# Designing a minibinder against a rhodanese-related sulfurtransferase

The surface covered by the binder in this study belonged to a rhodanese-related sulfurtransferase from Actinomycetes. It consisted mostly of loops, with short stretches of helix, and was rich in charged and polar side chains.

Target sequence: MSYAGDLAPATAWDHIAAGAVLVDVRTEGEWTHIGVPDTSALNTEPVFIQWNLANGSNNPQFLAELLQAVPTEKSLVVLCRSGARSIAAATAATAAGYTAYNVLEGFEGEPDRYGDRVVNGWKNRKLPWR

Starting minibinder, 68 residues: MVIVAENEKGSTALFKIDDEWVDLYLKDKNGDIQEFSLLKDDEEAVEKLIKKMLEFLNAPIIEVEVEE

The predicted pose of the binder on its target:
């Protein structure tokens, strides 16, 4: 298996409430300019580690950063903008020994044919964010 | 500006530029997705993502839509 599976955003919330660590693998620019998940109601904070660097290339330190931030016995819930980068990151984490899930739809959802992100995703599903 | 393109093999690309971002959303015929988002202040963002789009589409283009 390449990773533990896909979770809808609300199901991902339930996993985090049960002790899984939310790992947001978007870029720093996205965190700053778009916003981030807010899990403070669950008394926990997301872990932020870029899957791709600001220049668009893959972050070669991703696994090293993840291993420093989260013990391997913790389950991971991995989130990106629309769900594609987070599958790659969850797959890499699984190869390193984690149980890692992907958050379907990501933070903002897939764009429609006009490039708008108005239906799916953590934000559009009205989960907390700041 | 949004550009949507499809090639003969069923691969599609959506390329979008707004005030802050250059976005590229790629989907092949099997539904596999790649996505890239670069801040517009990276002077090479447009060139980088156009290059990725052309490499991905790698077959004759059968449909293009452009929205300003």
């Amino acid at each position: 298996m390449s990773y533990a599976g896909d979770l809808a955003p609300a199901t991902a919330w339930d996993h985090i409430a049960a002790g899984a660590v939310l790992v947001d693998v978007r870029t720093e620019g996205e965190w700053t300019h778009i916003g981030v998940p807010d899990t403070s109601a669950l008394n926990t904070e997301p872990v932020f580690i870029q899957w791709n660097l600001a220049n668009g290339s893959n972050n070669p330190q991703f696994l090293a950063e993840l291993l420093q931030a989260v013990p391997t016995e913790k389950s991971l819930v991995v989130l990106c903008r629309s769900g594609a980068r987070s599958i790659a990151a969850a797959t890499a984490a699984t190869a390193a020994g984690y149980t890692a899930y992907n958050v379907l739809e990501g933070f903002e959802g897939e764009p429609d044919r006009y490039g708008d992100r108005v239906v799916n995703g953590w934000k559009n599903r009205k989960l907390p964010w700041r | 500006m949004v550009i949507v393109a499809e090639n003969e093999k069923g691969s599609t690309a959506l390329f979008k530029i707004d005030d802050e971002w250059v976005d590229l959303y790629l989907k092949d015929k099997n539904g596999d997705i790649q996505e890239f988002s670069l801040l517009k202040d990276d002077e090479e963002a447009v060139e980088k993502l156009i290059k990725k789009m052309l490499e991905f589409l790698n077959a004759p283009i059968i449909e293009v839509e452009v929205e300003e």

The target's helices contributed G29, E30, H33, I34, A84 and R85. Its loops supplied, among others, A54 to G56, R81, S82 and most of the stretch from E110 to R117.

All structures and binding outcomes were computed, and none was checked by experiment. Each candidate was made by editing the baseline, the best binder so far. The starting design could not be placed reliably on the target.

## 1. L14Q/E35Q

Given L14Q/E35Q, the binder was predicted to bind worse. The edits made a strand 2 side chain polar and removed a charge from strand 4, but neither design had a dependable pose to explain the decline.

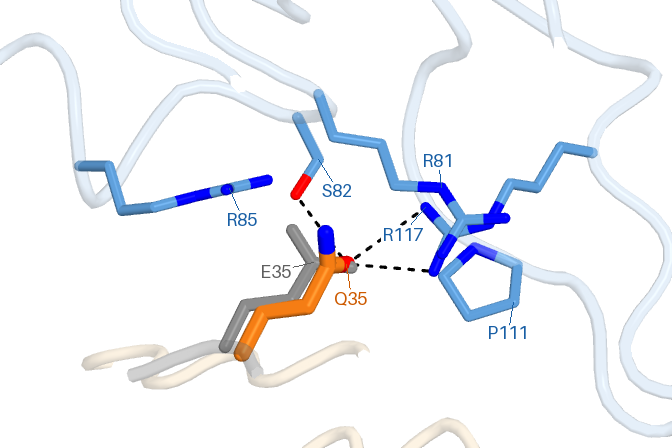
E35Q near target R81, S82 and R117, with the old side chain gray, the new one orange and target residues blue. Dashes in these pictures mark polar contacts in a single prediction; the text follows the consensus of the predictions, so the two can differ.

## 2. Y25A/E35R

With Y25A/E35R in place, modelled binding weakened. Strand 3 lost an aromatic ring and strand 4 had a charge reversed. Placement remained uncertain, so no contact could be blamed.

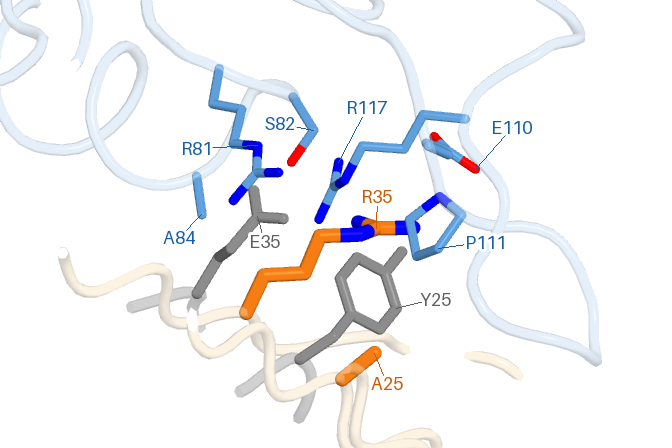
Y25A/E35R near target R81, E110, P111 and R117.

## 3. L14Q/K40G

The L14Q/K40G mutant was expected to bind about as well as the baseline. A polar side chain on strand 2 and a flexible glycine in a loop left the pose unresolved.

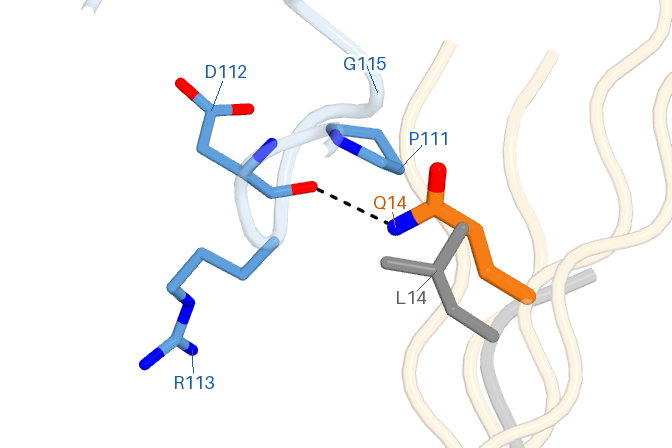
L14Q beside target P111, D112, R113 and G115.

## 4. E20Y/W21V

For E20Y/W21V, computed binding roughly matched the baseline. A loop gained an aromatic ring while strand 3 lost one, and no clear interface emerged.

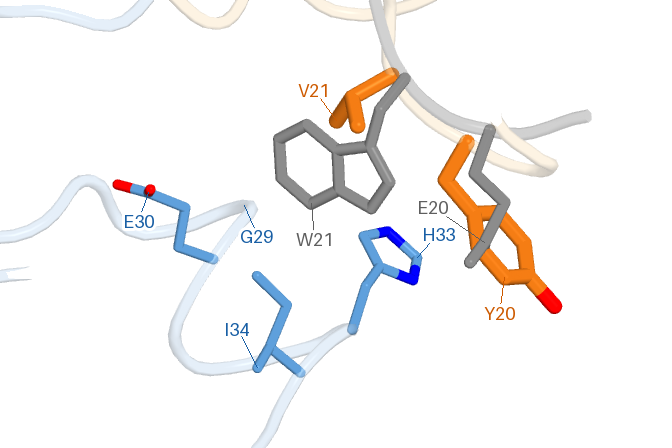
E20Y/W21V beside target G29, E30, H33 and I34.

## 5. I33L/L38A

Giving the binder I33L/L38A worsened predicted binding. The edits reshaped one hydrophobic side chain on strand 4 and shortened another, with no trustworthy contacts to interpret.

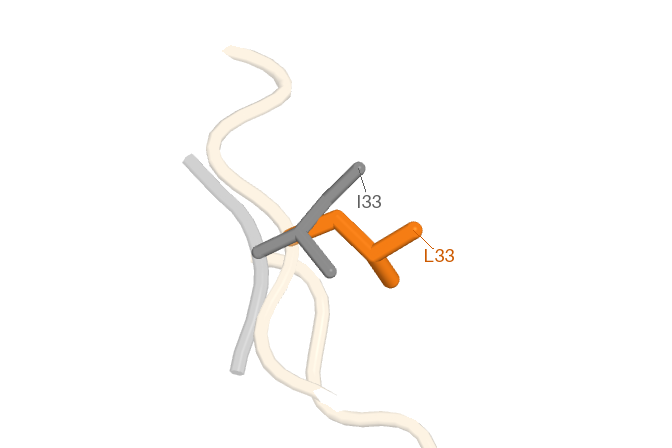
I33L, with the old binder laid onto the new pose and no target residue close enough to draw.

## 6. E35D/K48S

With E35D/K48S, expected binding stayed about the same. Shortening the strand 4 acid and removing a helix 1 charge did not settle the pose. The starting design remained the baseline.

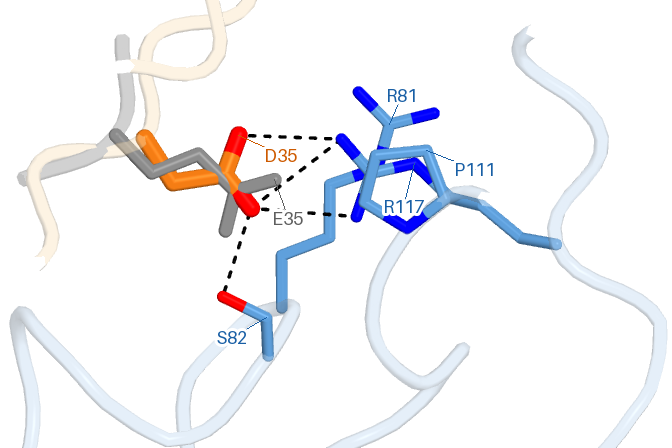
E35D near target R81, S82, P111 and R117.

## 7. D42E

The D42E mutant was predicted to bind far more avidly and became the baseline. The binder now adopted a well-defined pose, with its loop residue E42 against target A54 and N55. Glutamate keeps aspartate's charge but adds a methylene group, so extra reach plausibly made the difference.

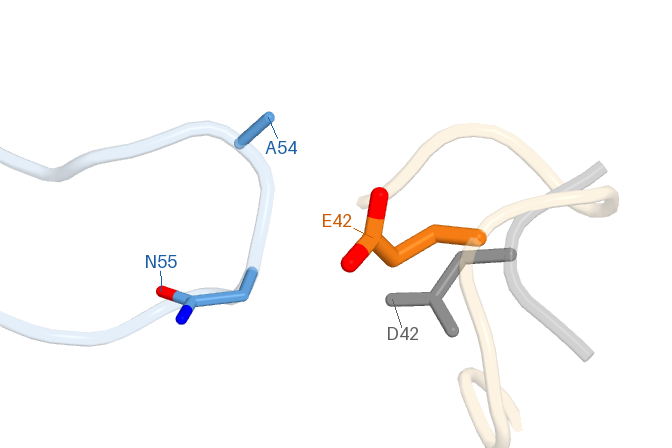
D42E beside target A54 and N55.

## 8. D19P/S37T

For D19P/S37T, computed binding was far weaker, and the pose became uncertain. Binder D19, in a loop, had made no lasting target contact, whereas S37 on strand 4 had hydrogen-bonded to target R81. Threonine's methyl group may have crowded that region, or proline may have distorted the loop.

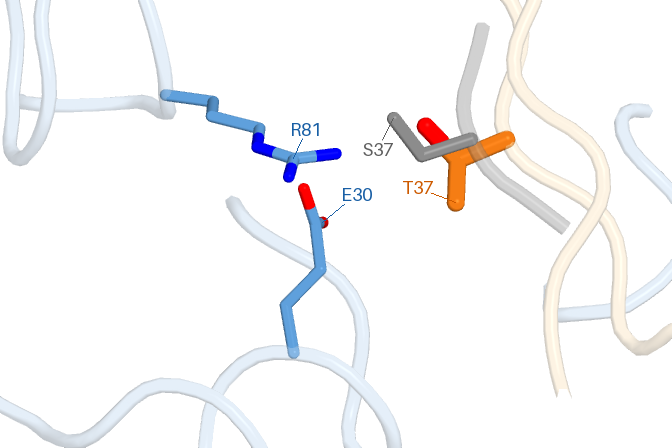
S37T beside target E30 and R81.

## 9. Q34V/E42N

Given Q34V/E42N, the binder was expected to bind far worse and lost its reliable placement. Binder Q34 on strand 4 had only grazed target A84, while E42 had rested against target A54 and N55. Asparagine is as short as the original aspartate, which fitted the argument about reach, although valine could also have contributed.

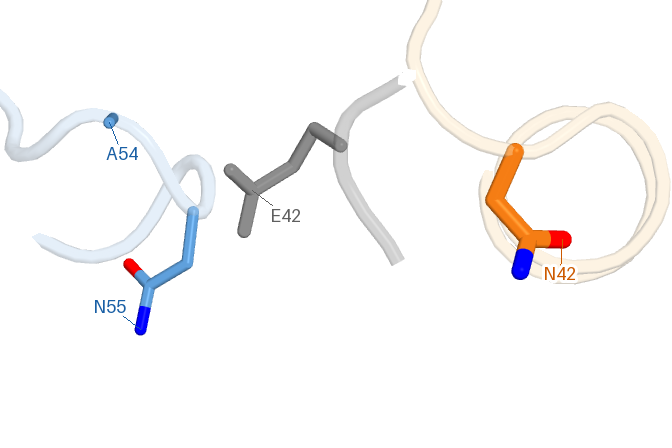
E42N near target A54 and N55, with the variant laid onto the earlier design's pose.

## 10. L38I

With L38I in place, predicted binding declined. This strand 4 leucine had contacted target N55, and isoleucine touched both N55 and G56. The contacts did not explain the decline, though branching closer to the backbone may have fitted less comfortably.

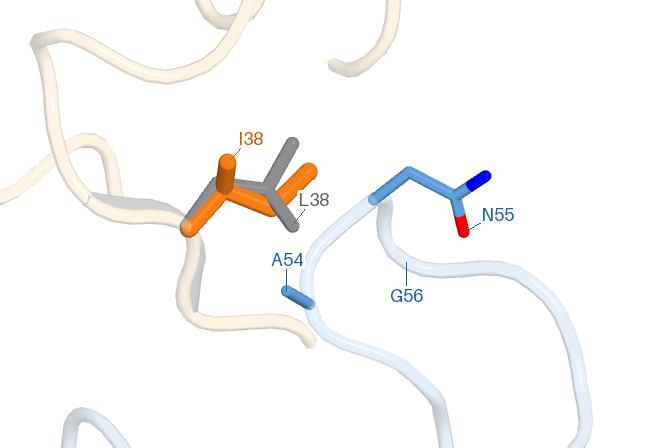
L38I beside target A54, N55 and G56.

## 11. L14N

The L14N mutant was expected to bind less avidly than the baseline. Leucine on strand 2 had lain against target R113 and G115, whereas asparagine hydrogen-bonded to the backbone of target D112. That bond apparently did not repay the lost packing, perhaps because a polar group must shed water to form it.

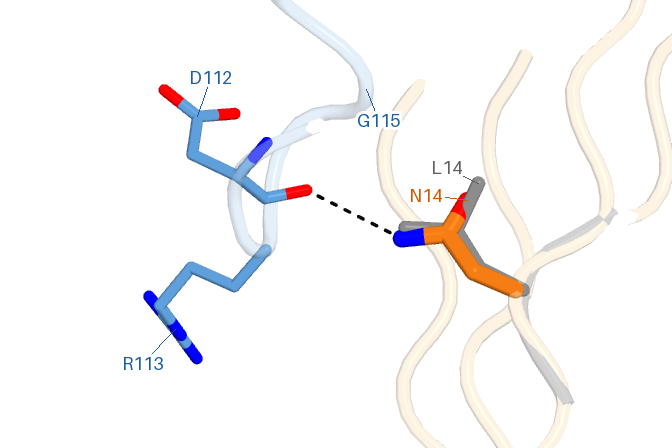
L14N beside target D112, R113 and G115.

## 12. L39S

For L39S, modelled binding fell far below the baseline. Leucine on strand 4 had leaned against target H33, and with serine the binder had no dependable pose. A small polar side chain probably offered too little nonpolar surface here.

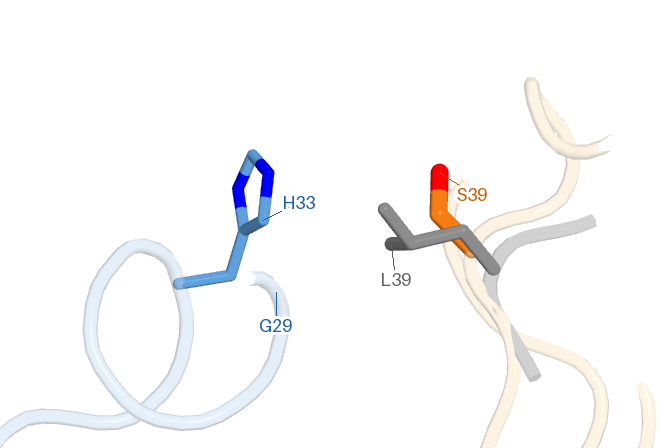
L39S near target G29 and H33.

## 13. W21N

Giving the binder W21N made predicted binding far worse and the placement unreliable. Tryptophan on strand 3 had covered target G29, E30, H33 and I34. Asparagine was presumably too small and polar to cover this helical patch.

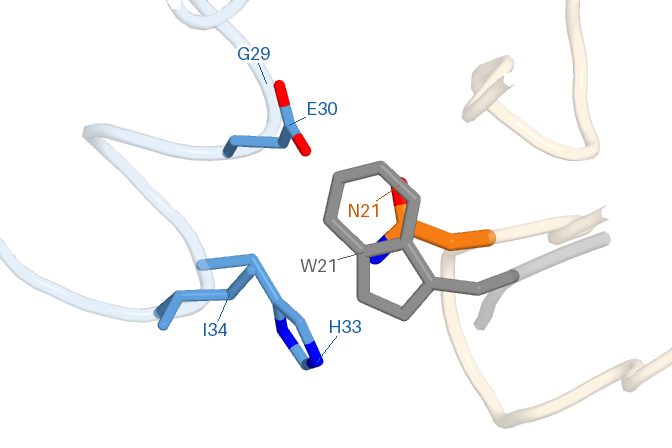
W21N near target G29, E30, H33 and I34.

## 14. V4N/W21L

With V4N/W21L, computed binding improved, and both edits joined D42E in the baseline. On strand 1, valine had only brushed target R113, whereas asparagine packed against it and hydrogen-bonded to its backbone. Binder L21 retained contact with target G29, H33 and I34, though not E30, suggesting that a smaller hydrophobic residue could serve.

Elsewhere, binder E20 gained contact with target H33 as binder L39 lost it, and binder S37 exchanged its hydrogen bond to target R81 for packing against target E30. Neither edit could be credited alone.

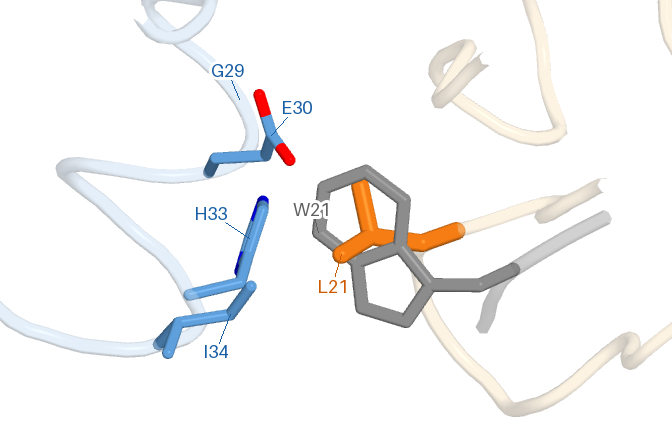
W21L beside target G29, E30, H33 and I34.

## 15. V46L

The V46L mutant was predicted to bind much as the baseline did and was not kept. Neither side chain at this helix 1 position made steady contact with the target, which probably explained the indifference.

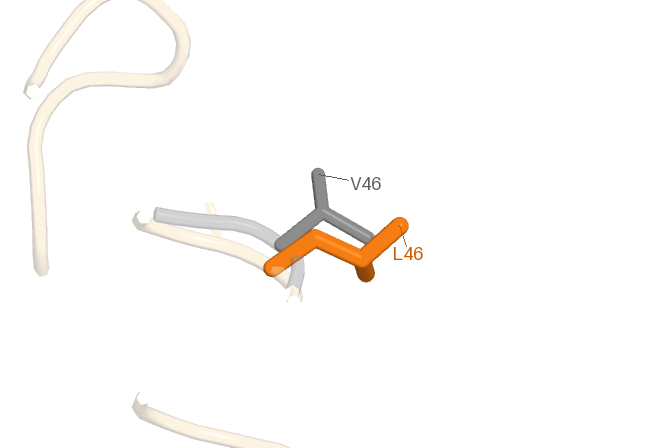
V46L, with no target residue close enough to draw.

## 16. V2Y/E35L

For V2Y/E35L, expected binding was far weaker, with no well-defined pose. Binder V2 on strand 1 had contacted target Y114. Binder E35 had packed against target R81, hydrogen-bonded to target S82 and formed a salt bridge with target R117. Leucine can make neither polar interaction, a likely cost, but the bulky tyrosine may also have interfered.

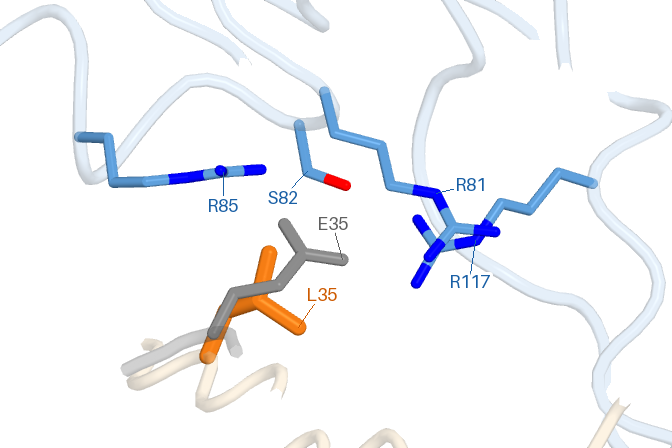
E35L near target R81, S82, R85 and R117.

## 17. E20Y/L39P

Given E20Y/L39P, the binder was predicted to bind better, and both edits were kept. Tyrosine preserved the loop's contact with target H33, possibly offering the histidine ring a better partner. Binder L39 had been touching target G29, whereas proline met target A54, and neighbouring binder L38 gained contact with target G56. Unlike serine, proline offered a rigid, nonpolar surface, though its contribution could not be separated from tyrosine's.

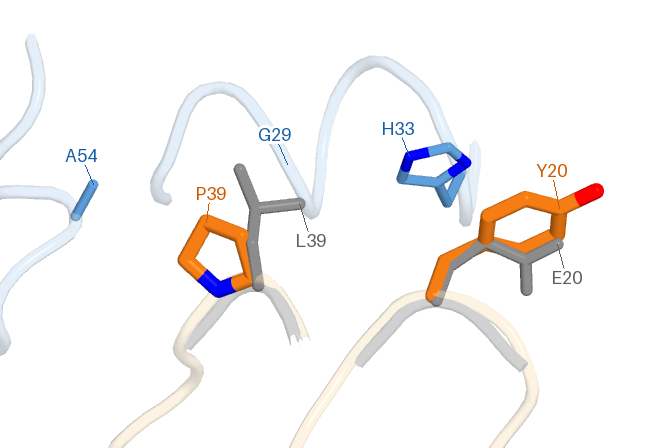
E20Y/L39P beside target G29, H33 and A54.

## What the target wanted

The best design carried V4N/E20Y/W21L/L39P/D42E. It had a confidently modelled interface and was predicted to bind far better than the start.

Final sequence: MVINAENEKGSTALFKIDDYLVDLYLKDKNGDIQEFSLPKDEEEAVEKLIKKMLEFLNAPIIEVEVEE

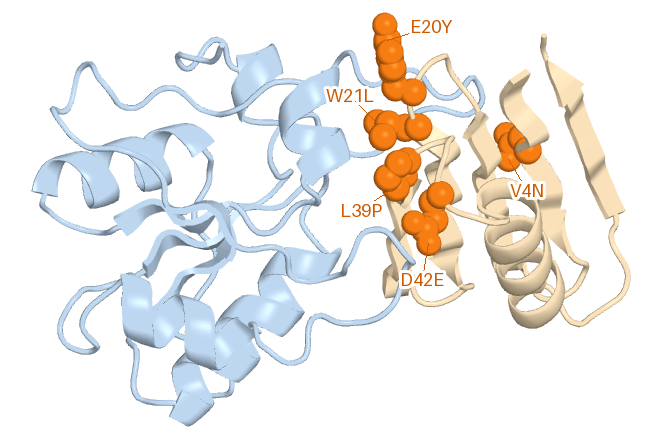
The final complex, with the target pale blue, the binder pale orange and side chains that differ from the start as orange spheres.

The predictions most clearly favored glutamate at binder position 42, long enough to reach target A54 and N55. Beside that loop, they preferred leucine to isoleucine at binder position 38 and accepted proline at 39. Over the target helix bearing H33, they favored hydrophobic cover from binder L21, accompanied by Y20.

Along target R113 to G115, the favored design combined nonpolar packing from binder V2 and L14 with hydrogen bonds from binder N4 and K16 to the target backbone. It also matched charges: binder D23, K27, E35 and E65 formed salt bridges with target R81, E110, R117 and R113, respectively. Binder Y25 met target E110 and P111, and binder I33 met target A84. Of these positions, only 14 was tested alone.

The predictions argued against small polar residues at binder positions 14, 21 and 39, and against a shorter side chain at 42. Less certainly, because the edits came in pairs, they discouraged removing the acid at 35, enlarging position 2 or introducing D19P/S37T.